The target was a bacterial cob(I)yrinic acid a,c-diamide adenosyltransferase.

Target sequence: MANDSGLIYVFTGDGKGKTTAAIGQAVRAVGQGWKVLMVQFIKQIVSGEVGPLKKIGVEIYPMGEGFVGIMGDRKPREVHVRAAEKALEFAEDKVRKGDFNLLILDEINVAVSLGLLDAVRVLEFLNNKPKDLNVILTGRNAPPEFIKIAGLVSEVKEVQHPFSKGETAKKGIEF

Starting minibinder sequence: GDDDDEVREALLQIARFMARSNPENPGARRLFEEIRDARRSGMSAEEMFKLYAERIDRYGLRLS

A model of the two together, with the target as the first chain:
């Protein structure tokens, strides 16, 4: 593991917590002295995690134009496509010029599944990445192509039978 | 230093975000409480990173 090729991790599924899991790995990585880059697709800003992540040393860049076709989104599809392409180009440039240990492409699975970004284009980047760079790809509906190249796939599902071994089990709960 | 205190506060804010984003995950709440208590007790940023990493493993919040 140490000194070996970096792995590609896919955090997917319909449950909540995929981005939170990626944030946890970012904190762990920074604590180990790693350089961490996080580029966020789809999302237009936010939020409570960006400032604190920057303060602990994560290079984090929200580069989406917002959720596509939802919440009053009136932007042409082309704006969302260009934003996703620019975000990937930005990540490639940063990785080429820097010595990052961990790259998190937050919501990139969604960008590909919505057709905003070509899966083949992302696979080209991943195949040519620095060998020791670890990459986390997050978002629901992970493309099969990403799953095929992943060293680890984690699927976050809604809790439908929490503690089903006991009488107090509850169904999964939305946030 | 001032940088150490800002890092400790940032770690607390991250743990709080994780807990608020997953209110039904008892591990996330427990992590927040422990990070909060560590900061209150004056634990250094370096030790708080170690605590964070260990608790992510213990509470099943990691995926690798």
């Amino acid at each position: 593991m140490a000194n070996d090729s970096g792995l590609i991790y896919v955090f997917t599924g319909d449950g909540k917590g995929k981005t939170t899991a990626a944030i946890g790995q970012a904190v762990r990585a920074v604590g180990q002295g790693w350089k961490v880059l996080m580029v966020q697709f789809i999302k237009q800003i936010v939020s409570g995690e960006v400032g604190p992540l920057k303060k602990i040393g994560v290079e984090i860049y929200p580069m989406g134009e917002g959720f596509v076709g939802i919440m009053g989104d009136r932007k042409p599809r082309e704006v969302h496509v260009r934003a996703a392409e620019k975000a990937l180009e930005f990540a490639e440039d940063k990785v080429r010029k820097g010595d990052f240990n961990l790259l998190i492409l937050d919501e990139i699975n969604v960008a590909v599944s919505l057709g905003l970004l070509d899966a083949v284009r992302v696979l080209e980047f991943l195949n040519n990445k620095p060998k020791d760079l670890n990459v986390i790809l997050t978002g629901r509906n992970a493309p099969p192509e990403f799953i095929k190249i992943a060293g680890l796939v984690s699927e976050v599902k809604e809790v439908q039978h929490p503690f089903s071994k006991g009488e107090t089990a509850k169904k999964g709960i939305e946030f | 230093g001032d940088d150490d205190d800002e890092v400790r506060e940032a770690l607390l804010q991250i743990a709080r975000f994780m807990a608020r984003s997953n209110p039904e995950n008892p591990g996330a709440r427990r992590l927040f409480e422990e990070i909060r208590d560590a900061r209150r007790s004056g634990m250094s940023a370096e030790e708080m990173f170690k605590l964070y990493a260990e608790r992510i493993d213990r509470y099943g919040l990691r995926l690798s």

All structures and all changes in binding described here were computed from predicted interfaces, and none was measured.

The first step was Gln13Glu, in the binder's first helix, where the glutamine rested against the target's Pro52. Under this change the predicted interface became stronger, and the variant became the running best. Glu13 kept the contact with Pro52, while the binder's Ala53 lost its contact with the target's Arg28. These contacts did not explain the gain. Glutamate is about the size of glutamine but negatively charged, so attraction to the target's nearby Lys55 may have helped, although no salt bridge appeared.

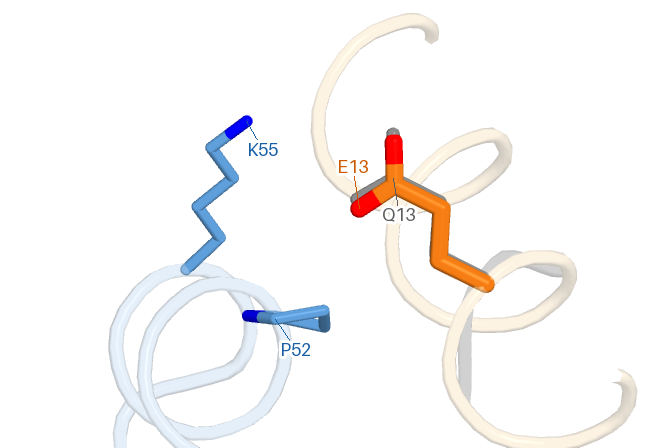
Gln13Glu, with the old side chain in gray, the new one in orange, and the target's Pro52 and Lys55 in blue. Only one of the repeated predictions is pictured each time, with dashes for its possible hydrogen bonds; the description keeps to bonds found in a majority of the models.

With Glu13 carried forward, the next step was Ile14Arg. The isoleucine, also in the first helix, sat among the target's Val27, Pro52, Leu53 and Ile56. With arginine there, binding was predicted to be far poorer, and the change was dropped. The binder could no longer be placed reliably on the target. Burying a charge means stripping water from it, and this nonpolar patch probably offered nothing to repay that cost.

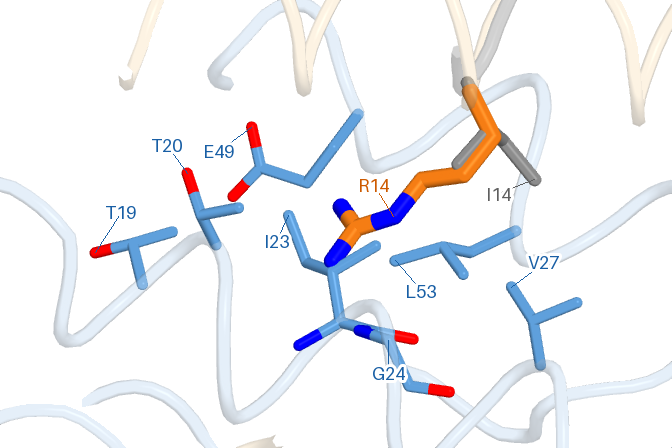
Ile14Arg laid onto the earlier design's pose, near the target's Ile23, Val27, Glu49 and Leu53.

Ile14Val shortened the same side chain by one carbon, again facing the target's Val27, Pro52, Leu53 and Ile56. Predicted affinity declined from the running best, so isoleucine stayed. Valine reached only Pro52. Together with the arginine result, this suggested that position 14 needed both a nonpolar side chain and enough length to span the patch.

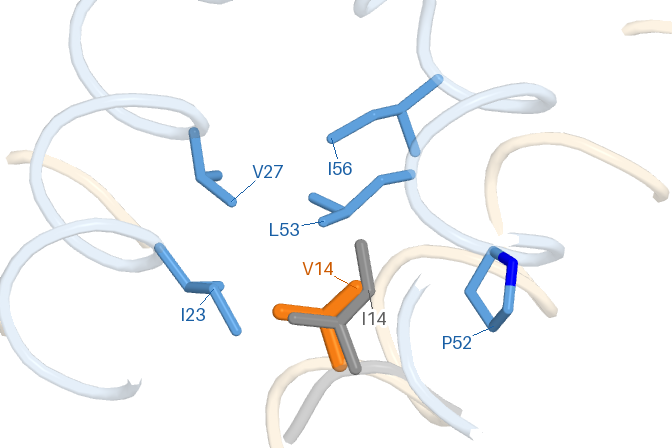
Ile14Val with the target's Ile23, Val27, Pro52, Leu53 and Ile56.

One turn along the helix, Phe17Thr replaced a ring that lay against the target's Ile23, Gly48 and Glu49. The change seemed to hurt modelled binding badly and was not kept. No dependable arrangement of the two proteins emerged. Glycine leaves the backbone exposed, making a surface that a flat ring can cover well, and the short, partly polar threonine probably could not cover it.

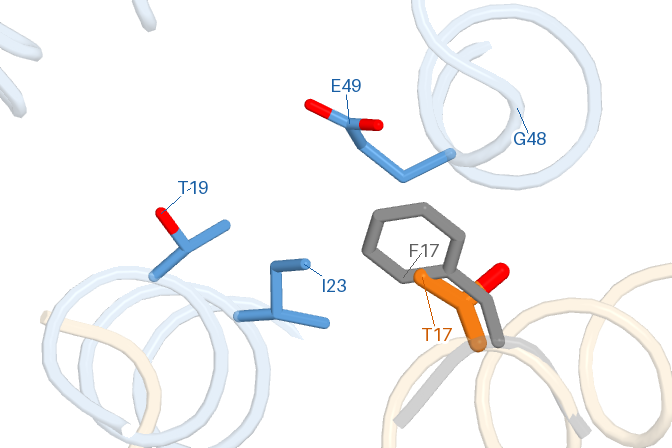
Phe17Thr laid onto the earlier design's pose, with the target's Thr19, Ile23, Gly48 and Glu49.

In the binder's third helix, Asp57Tyr replaced an aspartate that formed a salt bridge with the target's Arg28. Relative to the running best, this was predicted to be detrimental to binding, and aspartate was retained. The tyrosine lay against the target's Gly24, Gln25 and Arg28, and the binder shifted.

In the new position, the binder's Glu13 and Glu54 formed salt bridges with the target's Lys55 and Arg28, respectively. The binder's Ile56 reached the target's Val27, and the binder's Arg62 was no longer near the like charge of Arg28. However, the binder's Ile14 lost the target's Leu53, and the binder's Tyr52 lost Val27. The gains apparently did not make up for the original salt bridge and the disturbed nonpolar packing.

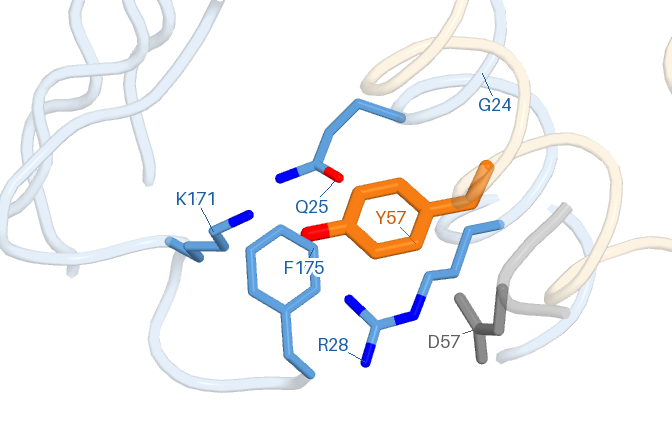
Asp57Tyr, with the old binder laid onto the new pose, near the target's Gly24, Gln25 and Arg28.

Asp57Glu lengthened the same partner of the target's Arg28 while keeping its charge. Under this change the computed interface became neither stronger nor weaker, and the running best stood. Glutamate preserved the salt bridge, and the binder's Ala53 regained contact with Arg28. Set beside the tyrosine result, this suggested that a negative charge mattered more here than exact length, perhaps because a flexible arginine can adjust to either acid.

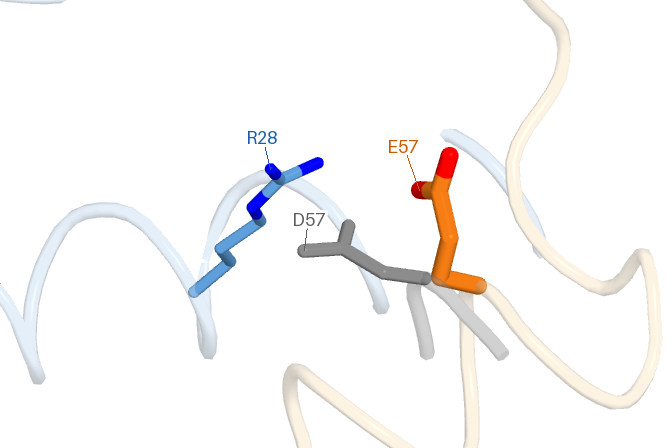
Asp57Glu beside the target's Arg28.

Phe17Asn put a small amide in place of the binder's ring over the target's Ile23, Gly48 and Glu49. Binding was expected to be much poorer, and phenylalanine stayed. The prediction gave no trustworthy placement for the binder. Like threonine, asparagine probably supplied too little nonpolar surface, and its amide would have needed hydrogen-bond partners if buried.

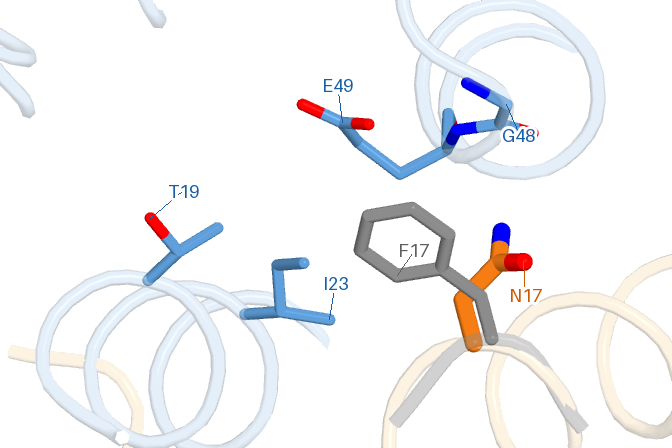
Phe17Asn laid onto the earlier design's pose, near the target's Thr19, Ile23, Gly48 and Glu49.

Phe17Arg then presented a long, charged side chain to the same target residues, Ile23, Gly48 and Glu49. Computed affinity fell steeply from the running best, and the change was discarded. Again the binder's position was too uncertain for contacts to be read. Neither arginine's size nor its chance of pairing with Glu49 was enough, so the three substitutions together pointed to a need for a broad hydrophobic face.

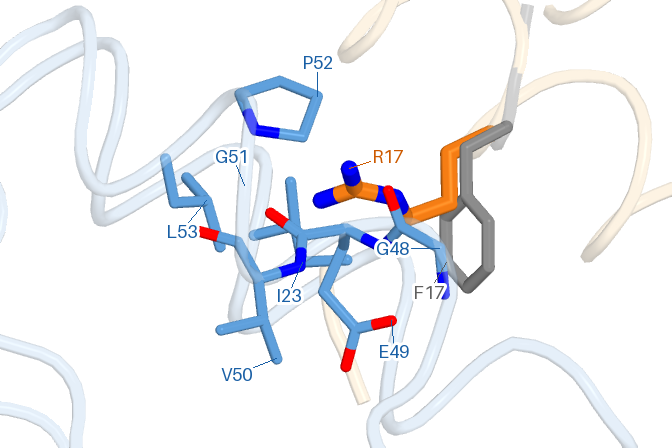
Phe17Arg laid onto the earlier design's pose, with the target's Ile23, Gly48, Glu49 and Pro52.

Phe32Tyr added a hydroxyl to a ring in the binder's second helix that touched the target's Phe175. The change seemed not to matter for predicted binding and was not carried forward. Tyr32 made no consistent contact with the target. Since the contact with Phe175 disappeared at no evident cost, it had probably contributed little.

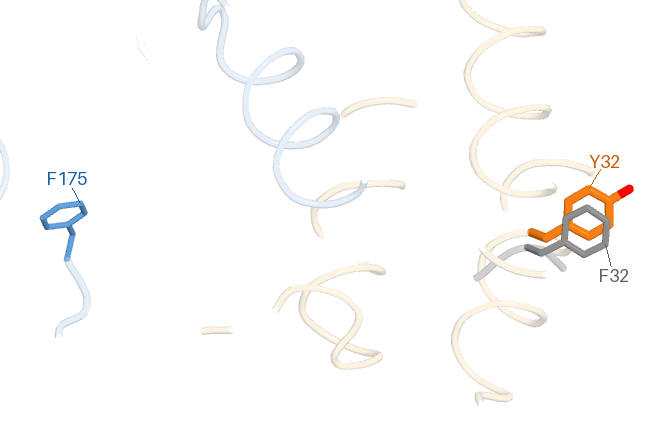
Phe32Tyr with the target's Phe175.

Back in the first helix, Glu13Trp put a bulky aromatic group where glutamate touched the target's Pro52. Relative to the running best, it was computed to be detrimental, and Glu13 remained. Tryptophan spread over the target's Gly48, Glu49 and Pro52, and the binder moved, bringing its Met18 against the target's Gly24. Meanwhile the binder's Phe17 lost Gly48 and Glu49, and its Ile14 lost the target's Leu53. The new ring seemed to take surface that Phe17 had already covered, besides removing a possibly useful charge.

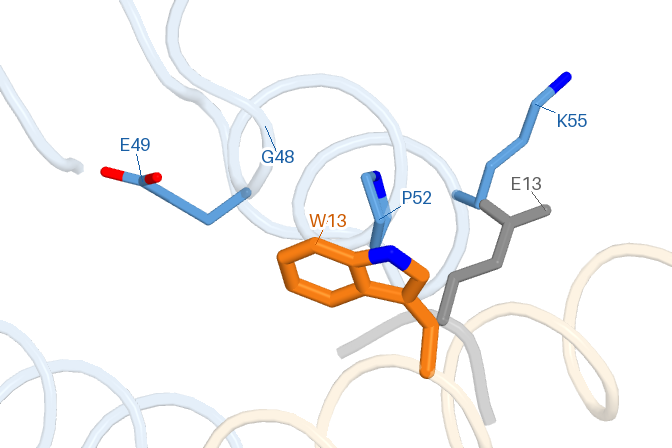
Glu13Trp with the target's Gly48, Glu49, Pro52 and Lys55.

Met18Ile changed a first-helix residue that, in the running best, touched the target's Thr20 and Ile23. The modelled interface came out about as strong as before, and methionine was left in place. Isoleucine kept Thr20 but not Ile23. This position appeared to tolerate a shorter, branched hydrophobic residue, and its reach to Ile23 seemed dispensable.

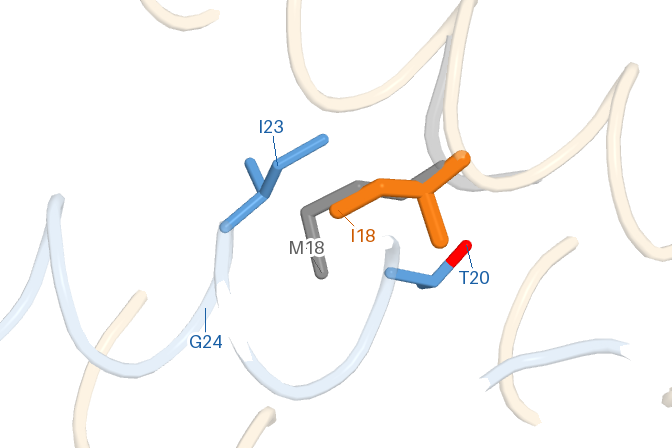
Met18Ile near the target's Thr20, Ile23 and Gly24.

Leu11Val shortened a first-helix side chain that leaned on the target's Ile56. With this change, binding was predicted to be poorer, so leucine stayed. The complex could not be modelled with confidence, which left no contacts to explain the decline. Valine may have been too short to reach Ile56, and its branching close to the backbone also suits a helix less well.

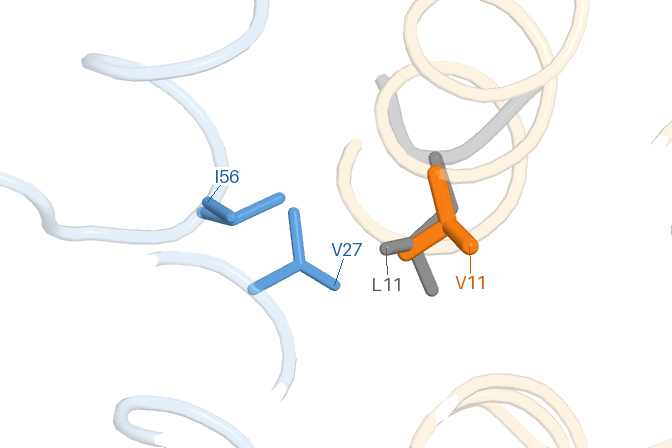
Leu11Val with the target's Val27 and Ile56.

Leu11Met replaced the same leucine, next to the target's Ile56, with a longer, unbranched chain. Predicted affinity showed no real departure from the running best, which was kept. Methionine only grazed Ile56. A close contact there was apparently not essential, and a flexible, helix-friendly residue of about leucine's volume could serve.

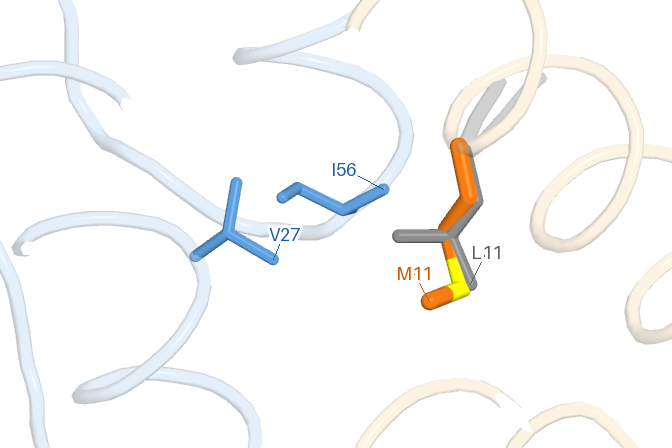
Leu11Met beside the target's Val27 and Ile56.

Glu13Lys reversed the charge of the binder residue lying against the target's Pro52. This seemed to hurt computed binding severely, and glutamate was retained. No convincing bound arrangement was found. At this position the negative glutamate had now outperformed the neutral glutamine and tryptophan, while the positive lysine brought a large loss. That pattern fitted attraction to, or repulsion from, the target's Lys55, though the explanation remained an inference.

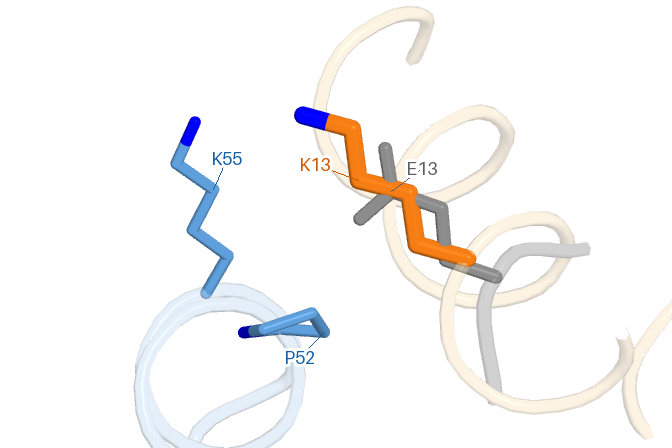
Glu13Lys with the target's Pro52 and Lys55.

Leu11Phe placed an aromatic ring where the binder's leucine met the target's Ile56. The prediction was unfavorable for binding relative to the running best, and the change was set aside. The ring still touched Ile56. Near the binder's C-terminus, Leu61 gained contact with the target's Thr20, and Leu63 made a backbone hydrogen bond to the target's Gln25, but the binder's Ile14 lost the target's Val27. The larger, rigid ring may have disturbed the fit of neighboring Ile14. Taken with valine and methionine, it suggested a preference for medium size at position 11.

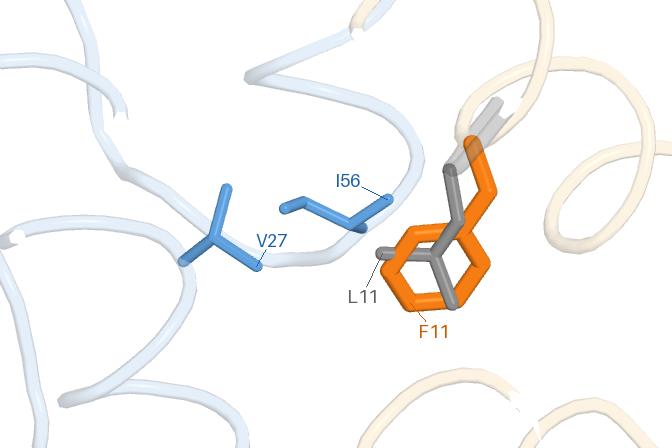
Leu11Phe near the target's Val27 and Ile56.

Arg20Ala removed most of a side chain near the end of the first helix that touched the target's Phe175. The predicted interface became neither stronger nor weaker, and the running best was unchanged. Alanine had no lasting contact with the target. As with Phe32Tyr, contact with Phe175 seemed to be worth little.

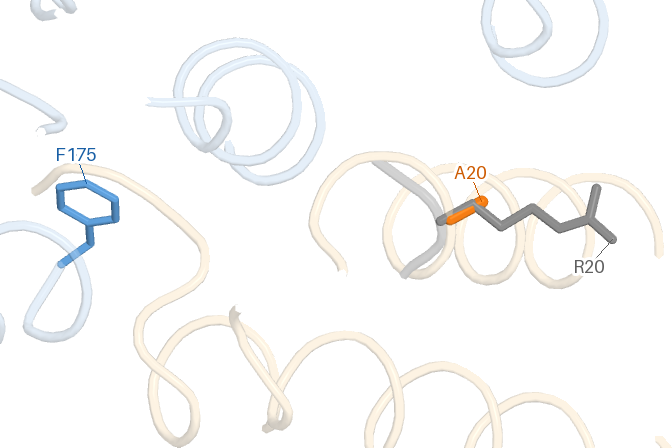
Arg20Ala with the target's Phe175.

In the third helix, Tyr52Phe removed the hydroxyl from a ring resting on the target's Val27. Binding was predicted to be far better, and this variant, which also carried Glu13, became the running best. Phe52 still rested on Val27. Elsewhere, the binder's Ala53 regained the target's Arg28, and its Leu63 formed a backbone hydrogen bond with the target's Ser154.

A hydroxyl buried without a partner is costly, so removing it may have let the ring and its helix settle better against a nonpolar surface. The Ala53 contact was unlikely to explain the gain alone, because it had also returned under Asp57Glu without benefit.

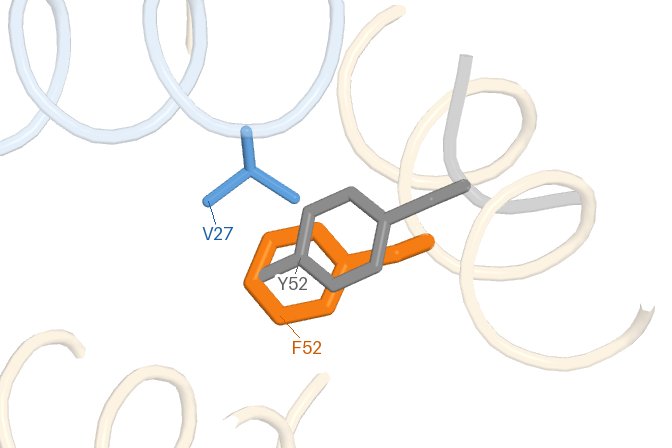
Tyr52Phe beside the target's Val27.

On the design carrying Glu13 and Phe52, Phe49Ile replaced a third-helix ring that spanned the target's Val27, Val30, Gly31 and Ile56. Modelled affinity declined from the running best, and Phe49 stayed. Isoleucine touched only Val30, although the binder's Asp57 gained packing against the target's Arg28. As with Ile14Val, a smaller side chain seemed unable to cover the patch even though it was hydrophobic.

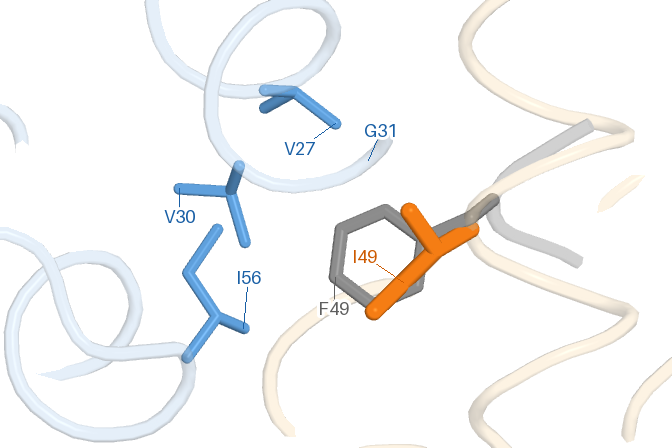
Phe49Ile with the target's Val27, Val30, Gly31 and Ile56.

The best design overall carried Gln13Glu and Tyr52Phe. It was predicted to bind far better than the starting design, and its interface was modelled with confidence.

Final sequence: GDDDDEVREALLEIARFMARSNPENPGARRLFEEIRDARRSGMSAEEMFKLFAERIDRYGLRLS

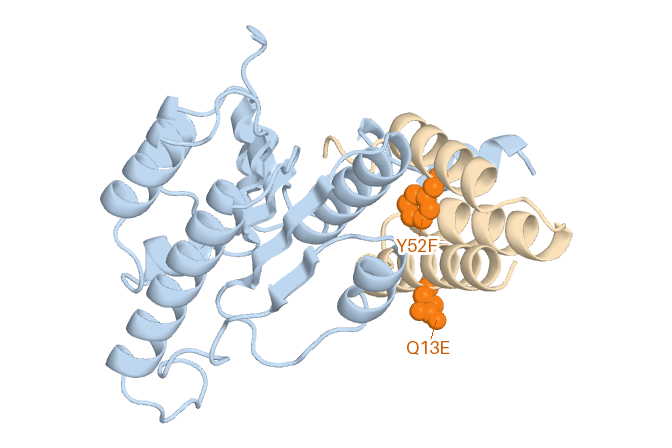
The whole final complex, with the target in pale blue, the binder in pale orange, and the changed side chains, Glu13 and Phe52, as orange spheres.

The predictions favored a binder whose first and third helices covered the target's nonpolar surface around Ile23, Val27, Val30, Pro52, Leu53 and Ile56. On the binder, that meant an aliphatic residue with isoleucine's reach at position 14 and phenylalanine rings at 17, 49 and 52, the last without a hydroxyl. Position 11 did best with the medium-sized leucine or methionine, and position 18 accepted methionine or isoleucine. Around this core, the predictions favored negative charges: glutamate at binder position 13, near the target's Lys55, and either acid at 57, paired with the target's Arg28. The contacts from binder positions 20 and 32 to the target's Phe175 each appeared dispensable.

The changes to avoid, by the same predictions, were above all a positive charge at binder position 13, 14 or 17 and a small polar residue at 17. Also disfavored were smaller side chains at 11, 14 or 49, and aromatic rings at 11, 13 or 57, which brought new contacts while disturbing the packing already in place.